# Fitting a minibinder to a YCII-related domain

A phenylalanine on one of its β-strands is the landmark of the binding site on the YCII-related domain-containing protein from Pseudocercospora. Two glycines follow it in the chain, leaving room for a partner's side chains. A 64-residue minibinder was varied against this site, each mutant being made from, and compared with, the best design so far, called the template. All structures and binding outcomes described here were computed, not measured.

Target sequence: MNTWLVRIPNAPGTAEDQAKIHHAHTAHNMSLLAAGKIVFGGEIRGHQEDNDKDPRPGGTVKGSAFVIQADTEIDVWTMVQDDPYATSGTWKVVDAEITPVKVTVVRPL

Starting binder: MSLEDLYDSDFAVIMETEDGTPIEARIVEVDGQPILEMRFADEPDVYISFGEPYMVNLERLLSQ

Computed backbone of the complex, before any changes:
């Protein structure tokens, strides 16, 4: 079992299309979260210019990110490609980045 | 590390890439909702935000 940080940019001009299928996307992710495959997932919000303030909730969504536990990178790609955002073409899957990571446990002093 | 350690205003390292880049996280409250913010230490201008529905397994990850 390995841990992966997955980052998938949105395809250009797809925010409204994603909104239409957000429920299916959420359902797919909730099933993976319940199975323990997604540790956490969310939205990539780049640095917003001062005119839109904080990139937190309310900022412009630029893509999706997940921390996934899977045995292989191929398993991770399968989860990404099965997502309704991938099958609908609203993610730019060819630009997805899958980064192997290690959990770092830092003990308090 | 516990989830409460992430409620500090400072980022803490929770993961690193295999080549050693630290990945930092903190929990902030936005409009009464806890939000996990995550970033690569070498790209601090780009945040990844994770809301409540996705945080169920975070405690397990931190307890490894």

In the starting model, binder strands 1 and 4 made backbone hydrogen bonds to the target, while binder L36, M38, F50, Y54 and L58 gathered around target F40. Both chains had a phenylalanine at position 40; all substitutions below were in the binder.

## 1. R26->H and P53->A

Predicted affinity for the target decreased after R26->H and P53->A. Binder R26, in strand 2, had made no lasting contact, whereas P53, in a loop, had rested against target M30. Alanine may have loosened a loop that proline held rigid, but the mutant could not be placed reliably, so the cause remained uncertain.

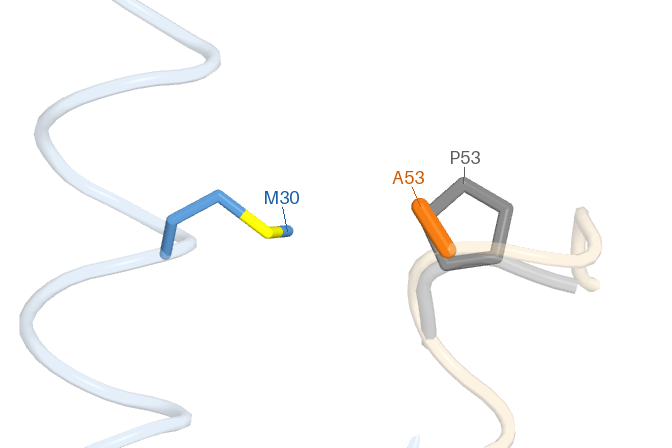
P53->A near target M30, with the old side chain gray, the new one orange and target residues blue, as in all close-ups. Each close-up shows one of several predicted models, with close polar atoms joined by dashes; the text follows the consensus of the predictions, so the two can differ.

## 2. Y47->I and I48->L

With Y47->I and I48->L, binding would probably be improved. Both lay in binder strand 4. Y47 had only grazed target I44 and R45, but I47 formed a backbone hydrogen bond with R45. L48 kept the contacts of I48 with target R7 and A65 and also reached L5 and I44.

Elsewhere, binder E43 gained a salt bridge to target R7, while binder V30 and I35 left target P57. Closer strand pairing and a better-fitting hydrophobic side chain may both have helped. This mutant became the template.

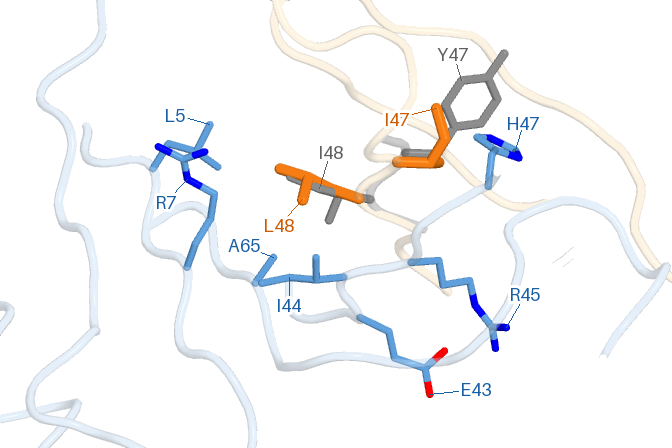
Y47->I and I48->L with target L5, R7, I44, R45 and A65.

## 3. M15->L and V46->I

The reading on M15->L and V46->I was probably no real change in affinity. In binder strand 1, leucine kept methionine's contacts with target V101 and V103 and exchanged V67 for K102. Loop position 46 skimmed target I44 and R45 with either side chain. These conservative substitutions were not carried forward.

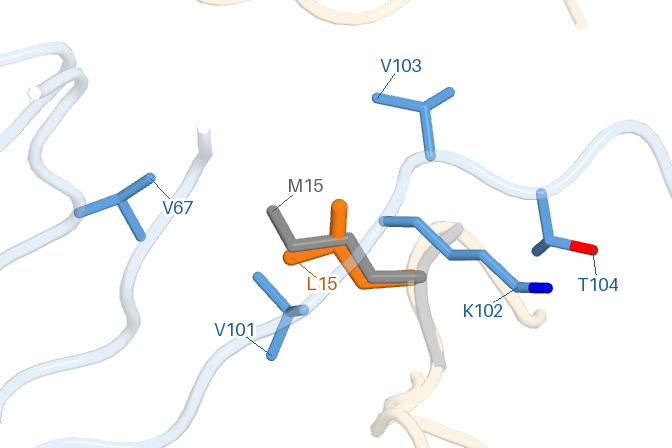
M15->L among target V67, V101, K102 and V103.

## 4. D8->K and E18->D

Relative to the template, computed affinity was maintained after D8->K and E18->D. The charge reversal fell at a binder loop position with no stable target contact. D18, also in a loop, still touched target P100 but lacked the backbone hydrogen bond of E18. New contacts from binder V13 and E16 to target R107 may have compensated. The template was retained.

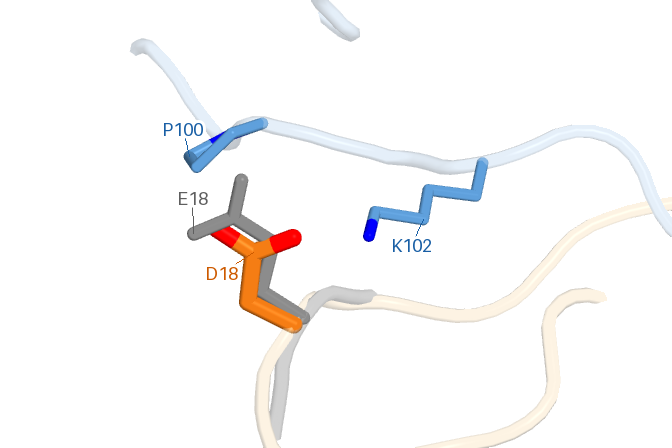
E18->D beside target P100 and K102.

## 5. I47->E, F50->P and L61->V

If I47->E, F50->P and L61->V were made together, binding would probably be compromised. Binder F50, in strand 4, had spread across target F40, G41, G42, A65 and F66; proline merely brushed G41. E47 preserved the backbone bond to target R45, and V61, in helix 2, traded target F40 for V39 while keeping V103.

Losing the ring seemed the likeliest cause, since glycines leave a flat surface that suits an aromatic side chain. Proline also fits poorly in strands.

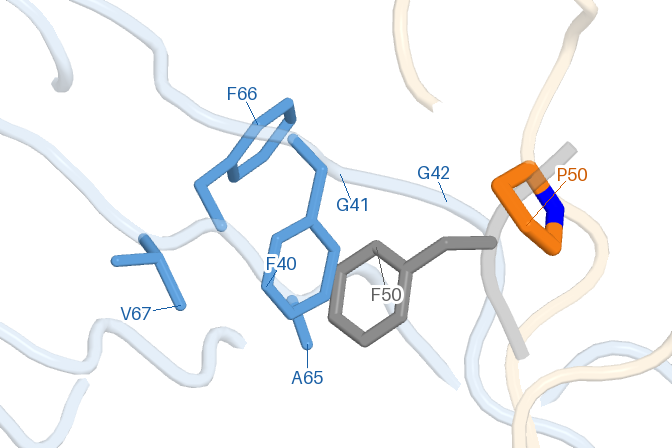
F50->P over target F40, G41, G42, A65 and F66.

## 6. I47->E, S49->A and F50->P

For I47->E, S49->A and F50->P, the forecast was a large loss of affinity. In the template, binder I47 and S49 had paired with the backbone of target R45 and E43, and F50 had covered the glycines. No dependable model of the mutant complex emerged. Three substitutions in strand 4 may have disrupted the pairing, though their separate effects were unknown.

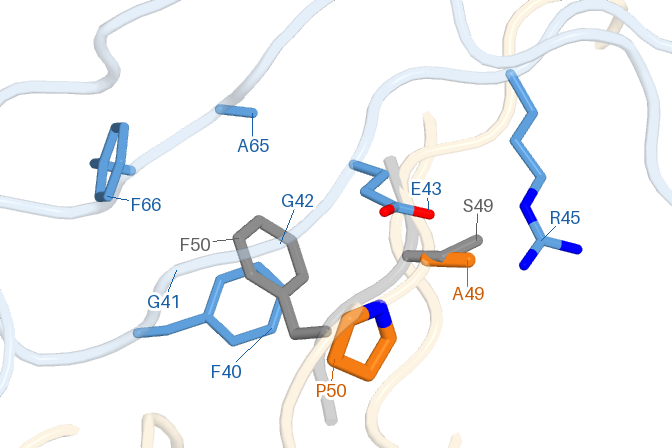
S49->A and F50->P alongside target F40, G41, G42, E43 and R45.

## 7. E18->L and N57->R

Modelled affinity held steady following E18->L and N57->R. Binder L18 kept the backbone bond to target P100 and extended to V101 and K102. In helix 2, R57 preserved asparagine's hydrogen bond to the backbone of target V39 and also touched L33. The added contacts brought no evident benefit, and neither substitution was kept.

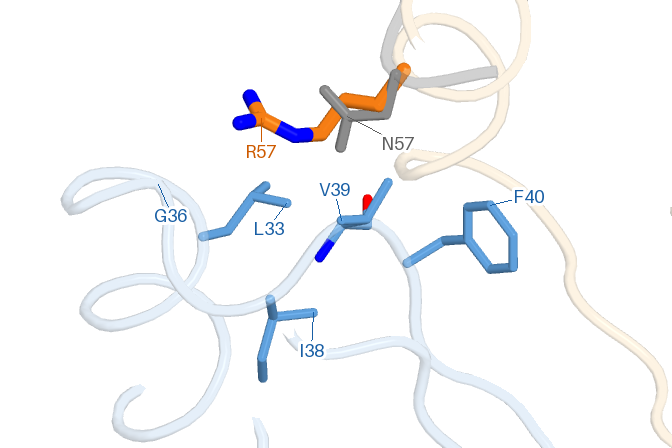
N57->R near target L33, I38 and V39.

## 8. I14->M and I47->L

Were I14->M and I47->L introduced, binding would probably be unaffected. Binder position 14, in strand 1, kept its backbone bond to target T104, although its side chain contact moved from target V105 to F40. Position 47 kept its bond to target R45. Such bonds use main-chain atoms, which may explain the tolerance. The template stayed the same.

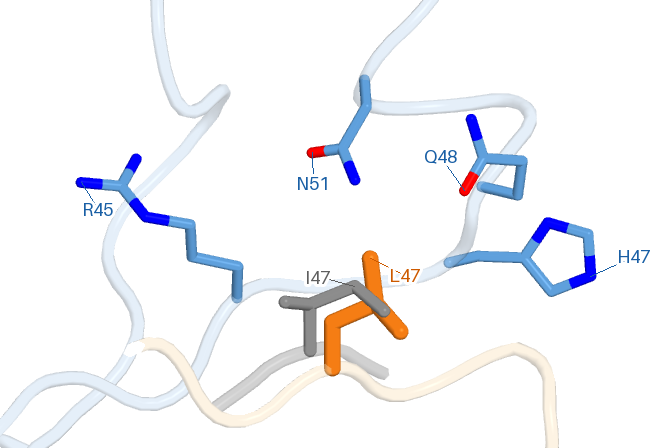
I47->L beside target R45 and H47.

## 9. M15->L, E18->D and Y54->F

The assessment of M15->L, E18->D and Y54->F was a probable large gain in affinity. Binder L15 again exchanged target V67 for K102, and D18 touched target P100 without the backbone bond. Loop residue 54 lay against target F40 both before and after losing its hydroxyl. Binder E16 gained a salt bridge to target K102, and binder V30 returned to target P57.

The first two substitutions had appeared in neutral mutants, pointing toward Y54->F, perhaps because a hydroxyl is costly to bury in a nonpolar patch. It was never tested alone, however, and the three may have cooperated. All entered the new template.

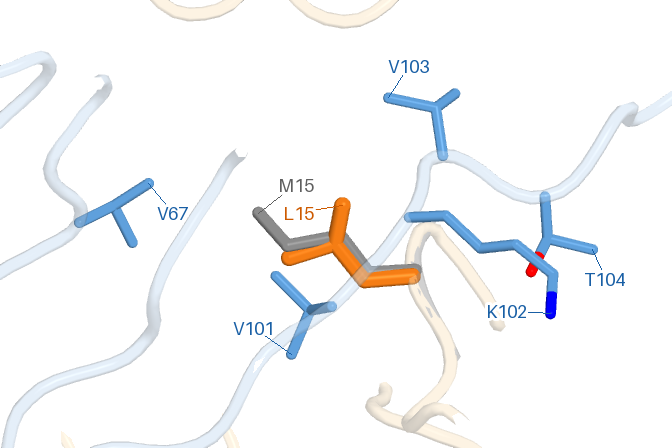
M15->L against target V101, K102 and V103, with V67 nearby.

## 10. S9->G and M38->L

Against the new template, predicted affinity fell with S9->G and M38->L. Binder M38, in strand 3, had reached target L5 and F40; the shorter, branched leucine lost both and only grazed V67. Methionine's reach probably mattered, although glycine at position 9, away from the interface, could also have made its loop too flexible.

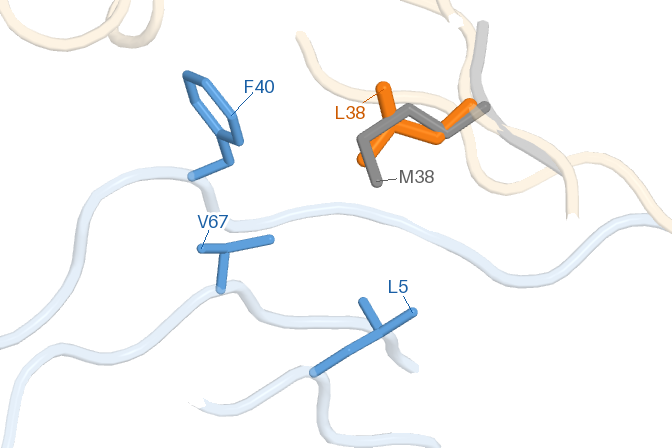
M38->L among target L5, F40 and V67.

## 11. P53->M and L61->V

With P53->M and L61->V, binding would probably be weakened. Binder M53 added target M30 to proline's contact with L33, while V61 retained target V103 but lost V39. Valine is shorter than leucine and less favorable in helices, and methionine lacks proline's rigidity, so either could have contributed.

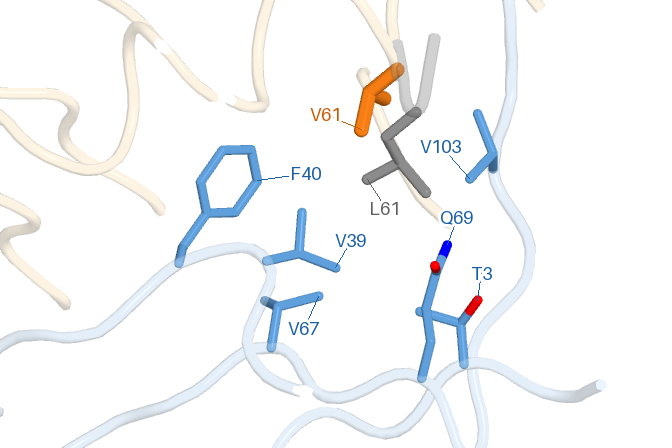
L61->V near target V39, F40 and V103.

## 12. L3->I, F11->W and P53->M

The reading on L3->I, F11->W and P53->M was a probable loss of affinity. Binder positions 3, in helix 1, and 11, in a loop, made no persistent target contact before or after. M53 touched target M30 instead of L33, and the salt bridge from binder E16 to target K102 disappeared. Removing the proline may have unsettled its loop.

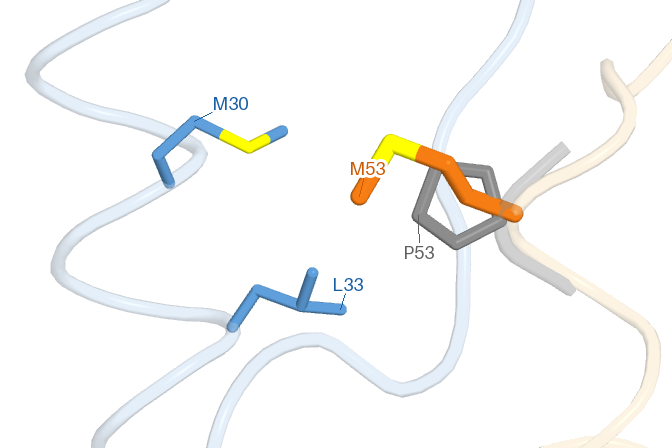
P53->M with target M30 and L33.

## 13. V46->I and L61->V

Computed affinity declined following V46->I and L61->V. Binder I46 remained peripheral, brushing target G46 as well as I44 and R45. V61 again lost target V39, and the bridge to target K102 was absent. Because V46->I had been tolerated in mutant 3, suspicion fell mainly on the smaller side chain at position 61.

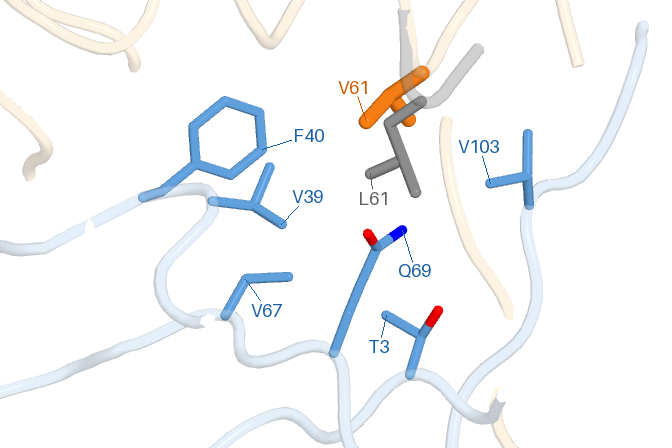
L61->V facing target V39 and V103.

## 14. A41->S, V46->I and P53->M

If A41->S, V46->I and P53->M were combined, binding would probably suffer. Binder loop position 41 stayed clear of the target, I46 settled against target H47, and M53 lost target L33 without finding another partner. The bridge to target K102 was again missing. Methionine's contacts had differed in each mutant carrying it, suggesting that the common problem was the loss of proline's constraint.

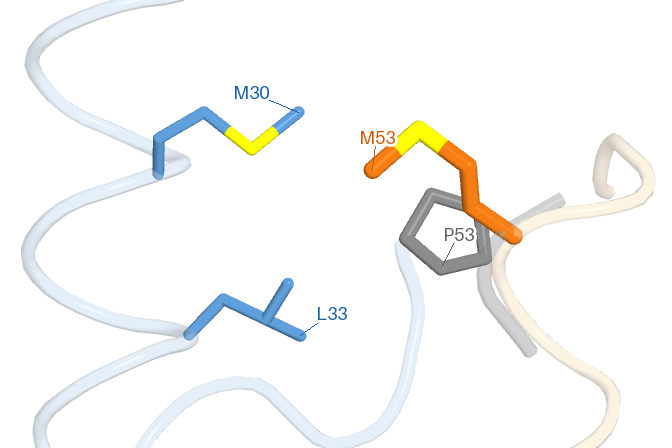
P53->M in the vicinity of target M30 and L33.

## 15. M38->L and F40->N

For M38->L and F40->N, the expectation was a large drop in affinity. Binder L38 again lost target L5 and F40. Binder F40, also in strand 3, had covered target L5 and R7, but asparagine made only slight contact with R7. The deficit exceeded that of mutant 10, which shared M38->L, suggesting that a small polar amide could not replace the ring over target L5.

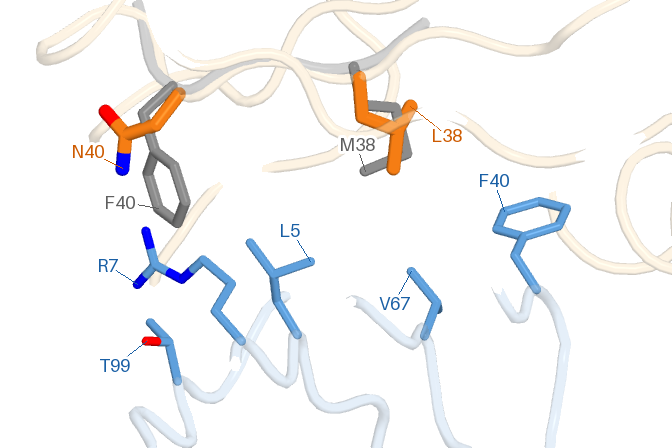
M38->L and F40->N with target L5, R7, F40 and V67.

## 16. L36->H and F54->N

Predicted affinity decreased sharply after L36->H and F54->N. In binder strand 3, H36 still touched target F40, but with a more polar ring in place of leucine. Binder N54 abandoned target F40 for a contact with L33 and a backbone bond to V39. The new hydrogen bond apparently could not repay the loss of nonpolar cover around target F40.

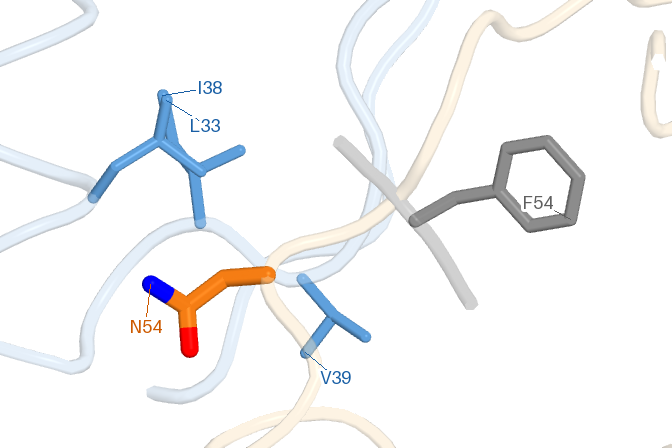
F54->N near target L33, I38 and V39, with the old binder superimposed on the new pose.

## 17. F11->W and M55->L

With F11->W and M55->L, binding would probably be impaired. Unlike phenylalanine, binder W11 reached target L109 and formed a backbone bond with it, while position 55, in helix 2, stayed out of contact. The binder lost its salt bridge to target K102 and its contacts with P57 and L33. W11 had made no contact in mutant 12, so its new interaction was doubtful, and the contacts offered no clear explanation.

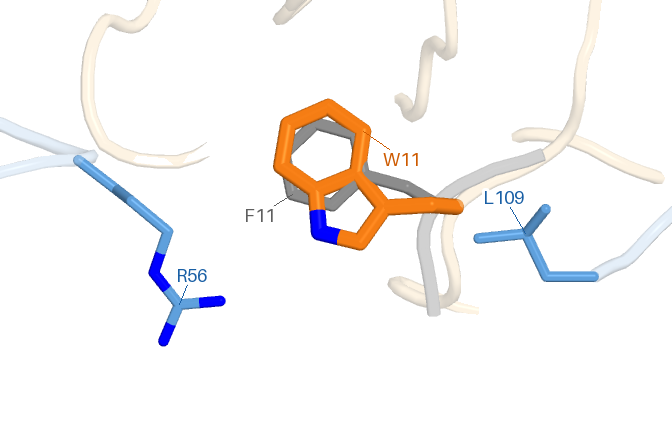
F11->W with target R56 and L109.

## What the predictions favor

Mutant 9 was the best design overall, with a confidently modelled interface and much stronger predicted binding than the starting binder. It carried M15->L, E18->D, Y47->I, I48->L and Y54->F.

Final binder: MSLEDLYDSDFAVILETDDGTPIEARIVEVDGQPILEMRFADEPDVILSFGEPFMVNLERLLSQ

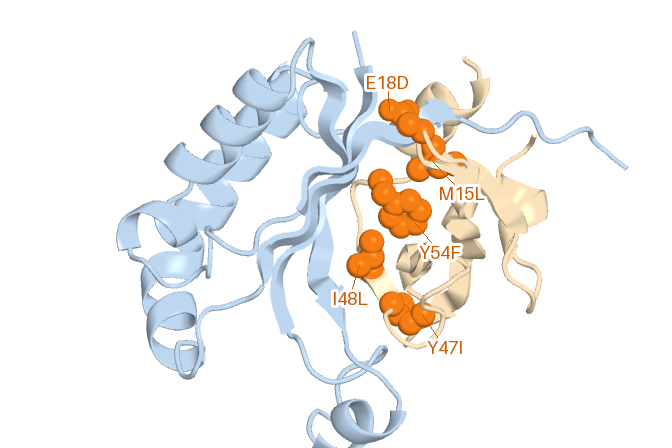
The final complex, with the target pale blue, the binder pale orange and side chains that differ from the start as orange spheres.

The predictions favored a nonpolar enclosure for target F40, built from binder L36, M38, F50, F54 and L58. Aromatic rings suited position 50, over the target glycines, and position 54, where phenylalanine appeared preferable to tyrosine. Target L5 was best served by the long M38, the aromatic binder F40 and L48. At the margins, the models favored proline at 53, beside target L33, and leucine at 61, against target V39 and V103.

Backbone pairing flanked this core, joining binder positions 14 and 16 to target T104 and K102, and 47 and 49 to target R45 and E43. Side chains at 14 and 47 tolerated conservative substitution. Acidic binder residues E16 and E43 complemented target K102 and R7.

The predictions argued against polar replacements in the core, proline in strand 4, shorter side chains at 38 or 61, and removal of P53, although each was tested only alongside other substitutions. Extra peripheral contacts did not reliably help; the modelled target rewarded continuous hydrophobic cover between two paired strands.